# Shaping a nanobody against ribosome-binding factor A

## The target and its site

The target is ribosome-binding factor A from *Fulvimarina manganoxydans*, or possibly one domain of it. The site spans a helical face and an adjacent β-sheet, combining exposed hydrophobic side chains with charged margins.

Target sequence: MRDDMDRIETLIRSRIEEDFTNVPIVRVDVKPDTDEDGEDILWVRVIFDGQPADLDRRAVLKSIGRLRDVLEDIDVYDFPVISFASLADVHAASSA

Starting nanobody (VHH): EVQLVESGGGLVQAGGSLRLSCVASGITVETSALAWYRQPPGNERDWVATIFGDDTVYADSVKGRFTVSRDNAKNTLYLQMNSLEPEDTATYYCWDYFRPIWGQGTLVTVSS

Modelled complex:
Amino acid sequence: MRDDMDRIETLIRSRIEEDFTNVPIVRVDVKPDTDEDGEDILWVRVIFDGQPADLDRRAVLKSIGRLRDVLEDIDVYDFPVISFASLADVHAASSA
Amino acid sequence: EVQLVESGGGLVQAGGSLRLSCVASGITVETSALAWYRQPPGNERDWVATIFGDDTVYADSVKGRFTVSRDNAKNTLYLQMNSLEPEDTATYYCWDYFRPIWGQGTLVTVSS
Repeated sequence: MRDDMDRIETLIRSRIEEDFTNVPIVRVDVKPDTDEDGEDILWVRVIFDGQPADLDRRAVLKSIGRLRDVLEDIDVYDFPVISFASLADVHAASSA
Repeated sequence: EVQLVESGGGLVQAGGSLRLSCVASGITVETSALAWYRQPPGNERDWVATIFGDDTVYADSVKGRFTVSRDNAKNTLYLQMNSLEPEDTATYYCWDYFRPIWGQGTLVTVSS
């Protein structure tokens, strides 16, 4: 568990909200983990209120590079993996 | 169920070419945001390229050498790798930004 996760989560959420202005961003979940080889990763799940077609395609395309730049500015080198889930998809999964 | 199955890896000499395939089920490749990642032996997984709609972006280390394409009729994503270097040795994975699941990957080994 990283000691600076609150700072990392706040920074990532702020940048996601700046980059994705065409849909409401409901929540950004950041979870530390390790892959099968023991390398540090950060799971970033962006939950938005809308449909995938509503997302700014250019923002999605640039998202990995943007996250790495932001994290490197604070000397965080964990590998970020980003995904997007609509609020409707999250609700469907929880009711199952 | 969403599945992504990578294939096409193998042993190739430096300077050579190889084309990887990612066959998808449970999603539509044409409308998805998809990426290629790679994991060199003993190192972290690293981003290679993303395709979404008509747009593609590449990591600086592969730009000009790798090309992403898709065949919508076969629901398949491709990675064409040219001018391969030993540093390209890795297990290659495809990734869906909306249905985040990894396949088993396909190993590419570039010999000098």

Residues are numbered sequentially along each chain, without an antibody numbering scheme. All structures and binding effects here are computed, and only experiments could confirm them.

In the starting model, the binder's CDR2 meets the helical face, with F52 against target R57, V60 and L61. In CDR3, W95 and Y97 hydrogen-bond to the backbone of target I82 and F84, respectively, while F98 lies among target F48, P52, L55 and F84. Each round modifies the best design so far, initially this one.

## CDR2 and CDR3 across the helix and strand

Round 1 makes the swap D55M, and predicted binding is essentially unchanged. The binder's aspartate rests on target L61; methionine keeps that contact and reaches R58, while binder Y97 loses touch with target V60. The longer, uncharged side chain brings no net gain and is not kept.

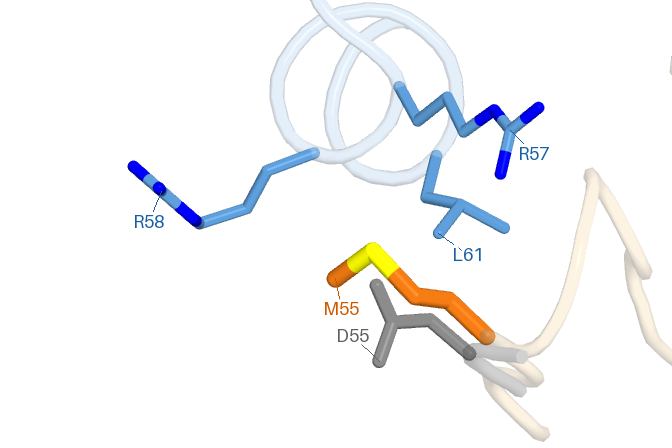
D55M near target R57, R58 and L61, with the old side chain in gray, the new one in orange and target residues in blue. Throughout, dashed lines are the polar contacts of just the one model drawn; only those that persist from model to model count as bonds in the text.

Round 2 combines G53N, D55T and F98W, which are predicted to impair binding severely. No reliable bound arrangement emerges. Binder G53 only grazes target R57, and F98 occupies a hydrophobic patch. Added bulk at either position could interfere, but the swaps cannot be judged separately.

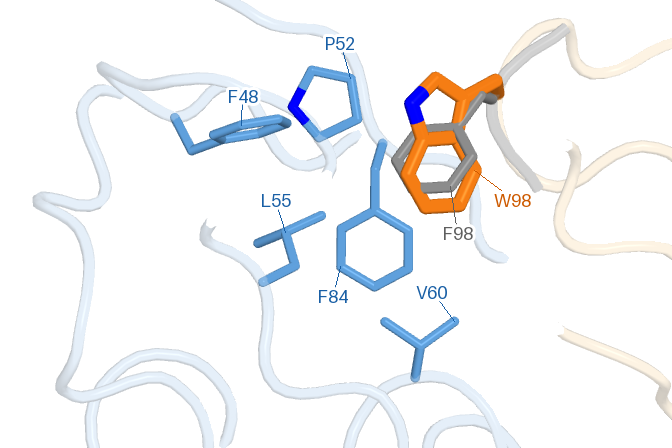
F98W with target F48, P52, L55, V60 and F84.

With F52Y, W95L and Y97R, round 3 ranks far lower, and the binder's placement becomes uncertain. All three original rings lie on largely hydrophobic surface, including target W43 and V81 under W95. Shrinking one side chain while adding polarity or charge to the others plausibly spoils that fit.

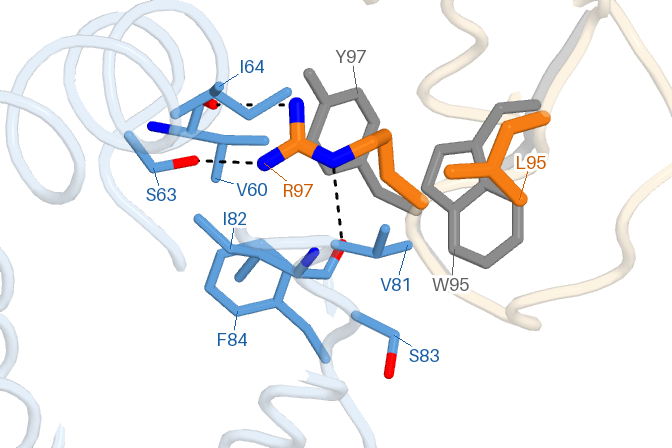
Y97R and W95L with target V60, S63, I64, V81, I82, S83 and F84.

In round 4, T50V and F52K sharply reduce predicted binding, leaving no dependable pose. Both original residues touch target L61. Lysine would bring a positive charge to a hydrophobic spot beside target R57, although valine's loss of the threonine hydroxyl may also matter.

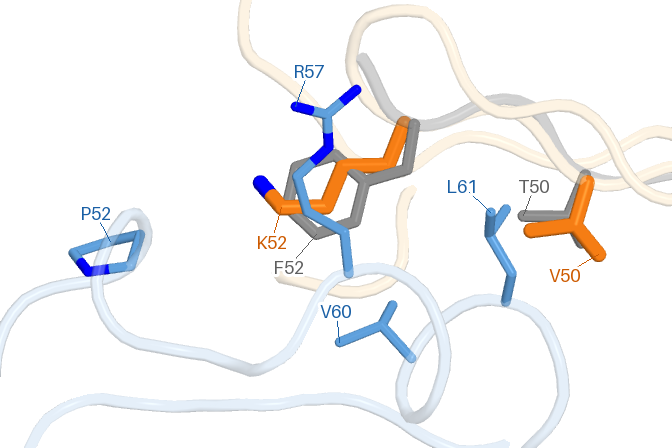
F52K and T50V with target P52, R57, V60 and L61.

Round 5 introduces F52T, Y97F and P100N, and the variant is expected to be a much weaker binder. Its pose is unresolved. Threonine probably covers less of the helix than F52, but the tyrosine hydroxyl and the proline resting on target S83 disappear at the same time.

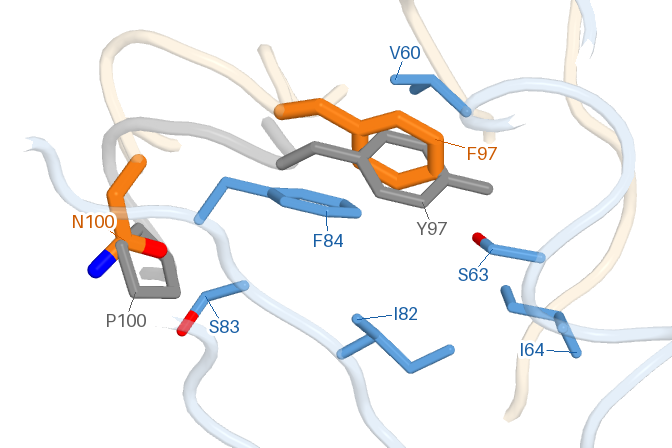
Y97F and P100N with target V60, S63, I64, I82, S83 and F84.

## Between the helix and the strand edge

Round 6 pairs A33L with P100S and is predicted to boost binding. In CDR1, alanine scarcely reaches target V60, whereas leucine contacts V60, I64 and F84, apparently filling a hydrophobic gap between helix and strand. Serine replaces proline's packing against target S83 with a hydrogen bond. Binder T50 also gains contact with target I64, while D55 eases away from target L61. Either swap could contribute, and both are carried forward.

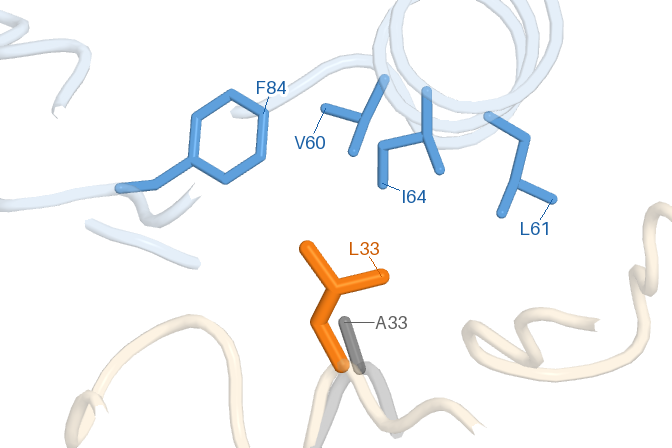
A33L with target V60, L61, I64 and F84.

For round 7, F52G, D55F and Y97F greatly diminish predicted binding, and no trustworthy complex is modelled. Glycine removes the entire side chain covering target V60 and L61, a likely cost. The ring added at binder position 55 and the hydroxyl removed at 97 remain possible contributors.

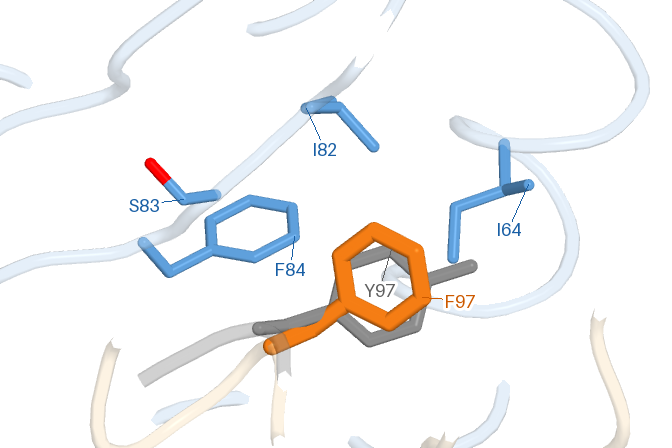
Y97F with target I64, I82, S83 and F84.

S100Y alone, in round 8, is predicted to impair binding. Tyrosine leans against target S83 but loses serine's hydrogen bond, and binder E44 loses contact with target F79. A large ring appears to suit this small polar neighbor less well than serine does.

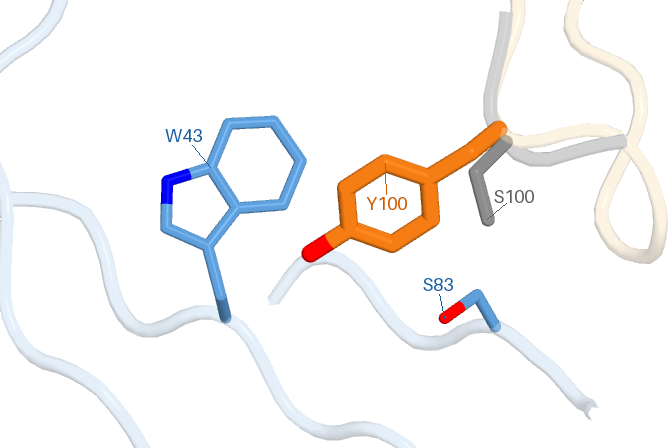
S100Y with target W43 and S83.

Round 9 tests Y97H, and predicted binding is improved. Histidine retains the contact with target I64 and the backbone pairing with F84. It gives up tyrosine's packing on I82 and F84 but adds a hydrogen bond to the I82 backbone. A smaller ring bearing nitrogens may better satisfy this exposed strand edge, although framework contacts around target F79 also rearrange. H97 joins the best design so far.

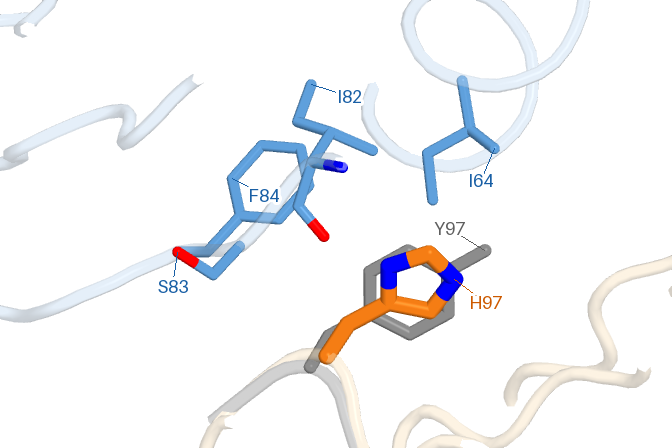
Y97H with target I64, I82, S83 and F84.

## CDR2 beside the target's arginines

Round 10 revisits D55M on this background and leaves predicted binding about level. The binder's aspartate now forms a salt bridge with target R58, which methionine exchanges for packing against the same residue. Binder R45 also gains a salt bridge with target E36. These changes seem to balance, and the swap is set aside.

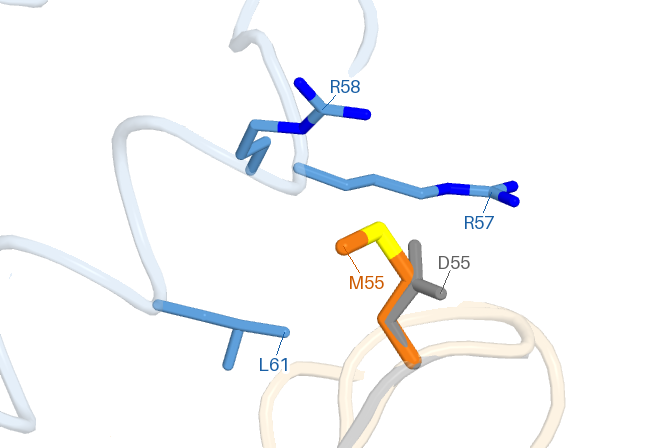
D55M with target R57, R58 and L61.

In round 11, T31D, D55M and T56N together are predicted to improve binding. Methionine lies along target R57 and R58 in place of the R58 salt bridge, and neighboring binder D54 forms a salt bridge with R57. Binder position 31 has no persistent target contact before or after, and position 56 still only brushes target L61. Since D55M alone was neutral, its companions probably matter, perhaps through loop shape or overall charge, but their contacts do not show how. All three are retained.

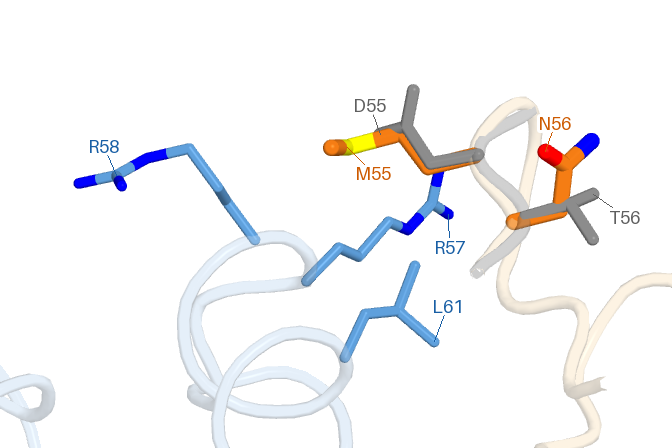
D55M and T56N with target R57, R58 and L61.

## The hydrophobic face and its CDR3 rim

Round 12, with L33F and G53A, ranks far lower and yields no convincing pose. Leucine already sits among target V60, I64 and F84, where a rigid ring may not fit. Alanine could instead crowd target R57 or strain a loop conformation that glycine allows.

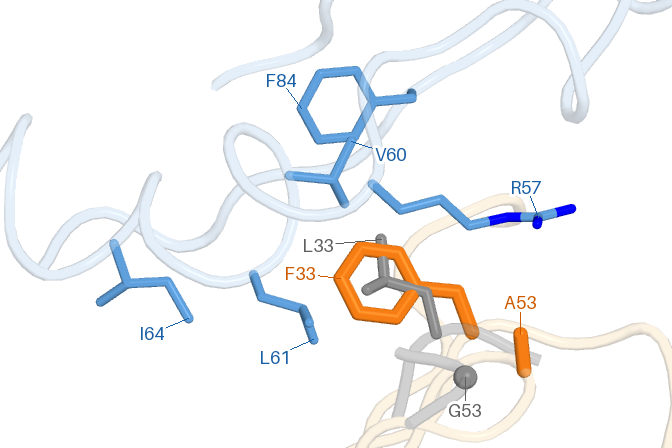
L33F and G53A with target R57, V60, L61, I64 and F84.

The single swap T50I in round 13 is predicted to diminish binding greatly. Isoleucine touches target L61 and I64 just as threonine does, while contacts shift elsewhere, with binder Y37 moving from target V81 to F79. These contacts do not explain so large a loss. Threonine's size or hydroxyl may matter despite its hydrophobic neighbors.

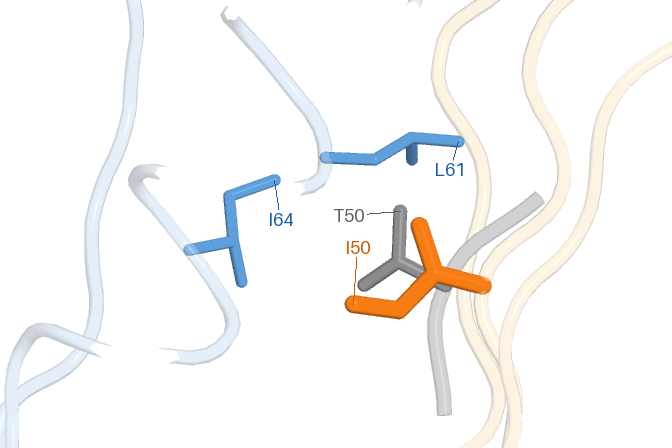
T50I with target L61 and I64.

Round 14 brings H97S and F98W, giving what is expected to be a weaker binder. Serine preserves the backbone pairing with target F84 but loses histidine's I64 contact and I82 hydrogen bond. Tryptophan keeps phenylalanine's partners and adds target F48, and binder Y37 now bonds to the I82 backbone. The losses at 97 may outweigh these gains, though tryptophan could itself be unfavorable.

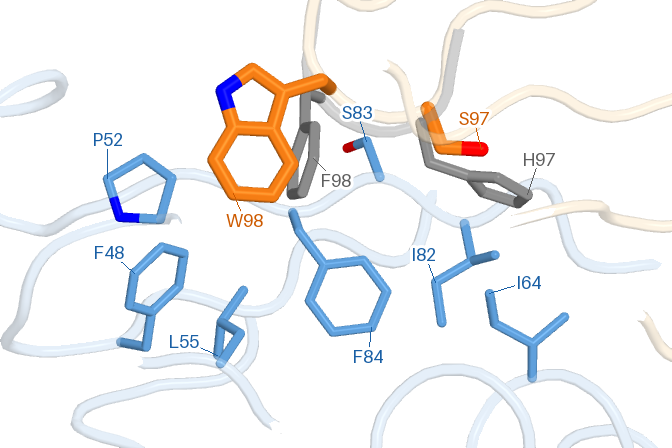
F98W and H97S with target F48, P52, L55, I64, I82, S83 and F84.

Under F52P, in round 15, predicted binding falls steeply and the binder has no well-defined placement. Proline probably cannot span target R57, V60 and L61 as phenylalanine does, and its constrained backbone may distort CDR2.

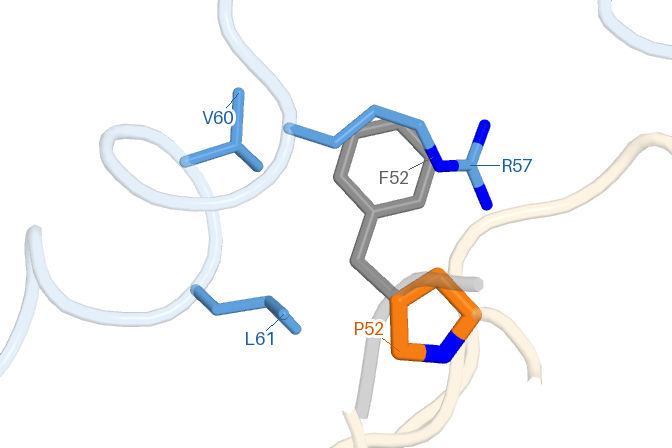
F52P with target R57, V60 and L61.

Round 16 combines F52M and S100T with little change in predicted binding. Methionine maintains the contacts with target R57, V60 and L61, suggesting that a sizable nonpolar side chain can serve without being aromatic. Threonine only skims target S83, as serine does in this background. Neither swap is adopted.

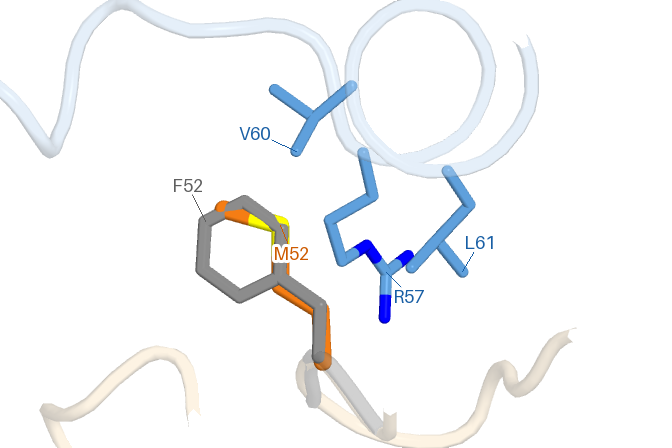
F52M with target R57, V60 and L61.

Round 17 applies F52K, G53A and S100R, and predicted binding is strongly reduced, with no credible pose. Lysine again puts charge where phenylalanine covers the helix. Alanine replaces the glycine beside target R57, and arginine adds bulk and charge near target S83, so the cause remains ambiguous.

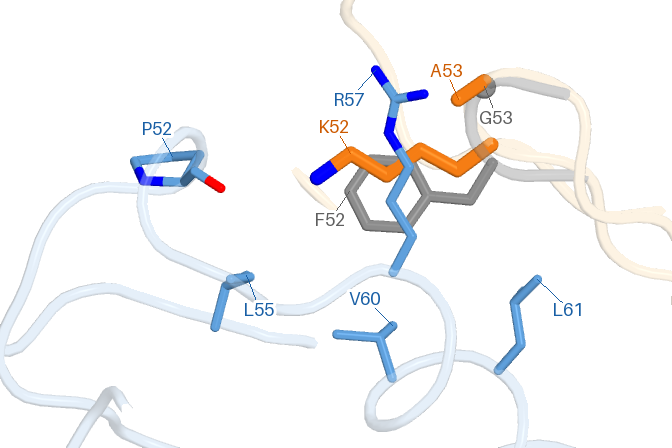
F52K and G53A, laid onto the earlier design's pose, with target P52, L55, R57, V60 and L61.

## The resulting complex

The best design overall comes from round 11 and carries T31D, A33L, D55M, T56N, Y97H and P100S. It is predicted to bind far better than the starting nanobody, with a confidently modelled interface.

Final sequence: EVQLVESGGGLVQAGGSLRLSCVASGITVEDSLLAWYRQPPGNERDWVATIFGDMNVYADSVKGRFTVSRDNAKNTLYLQMNSLEPEDTATYYCWDHFRSIWGQGTLVTVSS

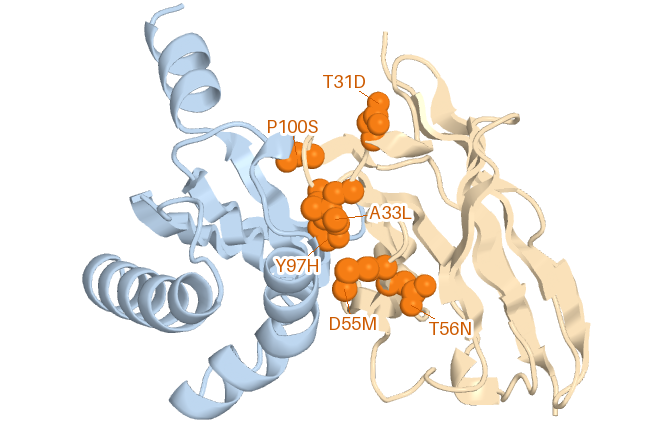
The final complex, with the target in pale blue, the binder in pale orange and side chains that differ from the start as orange spheres.

## What the target wants from a binder

The predictions favor well-fitted hydrophobic cover over target V60, L61, I64 and F84. On the binder, this means leucine at 33 and phenylalanine, or possibly methionine, at 52, with threonine retained at 50. Along the strand edge, they favor histidine at 97, hydrogen-bonded to the backbone of target I82 and F84, and a small polar residue at 100.

The binder's W95 and W102 cover target W43 and V81, and its F98 meets target P52, L55 and F84, though none is tested alone. At the margins, binder D54 and D46 pair with target R57 and R68, while position 55 accepts either aspartate or methionine.

The clearest swaps to avoid are T50I, F52P and S100Y, each unfavorable by itself. Lysine, tyrosine, threonine or glycine at 52, phenylalanine at 33 and any replacement of G53 also warrant caution, although they appear only in combinations. Throughout, the predictions favor side chains matched to the available space and polarity over added bulk or hydrophobicity alone.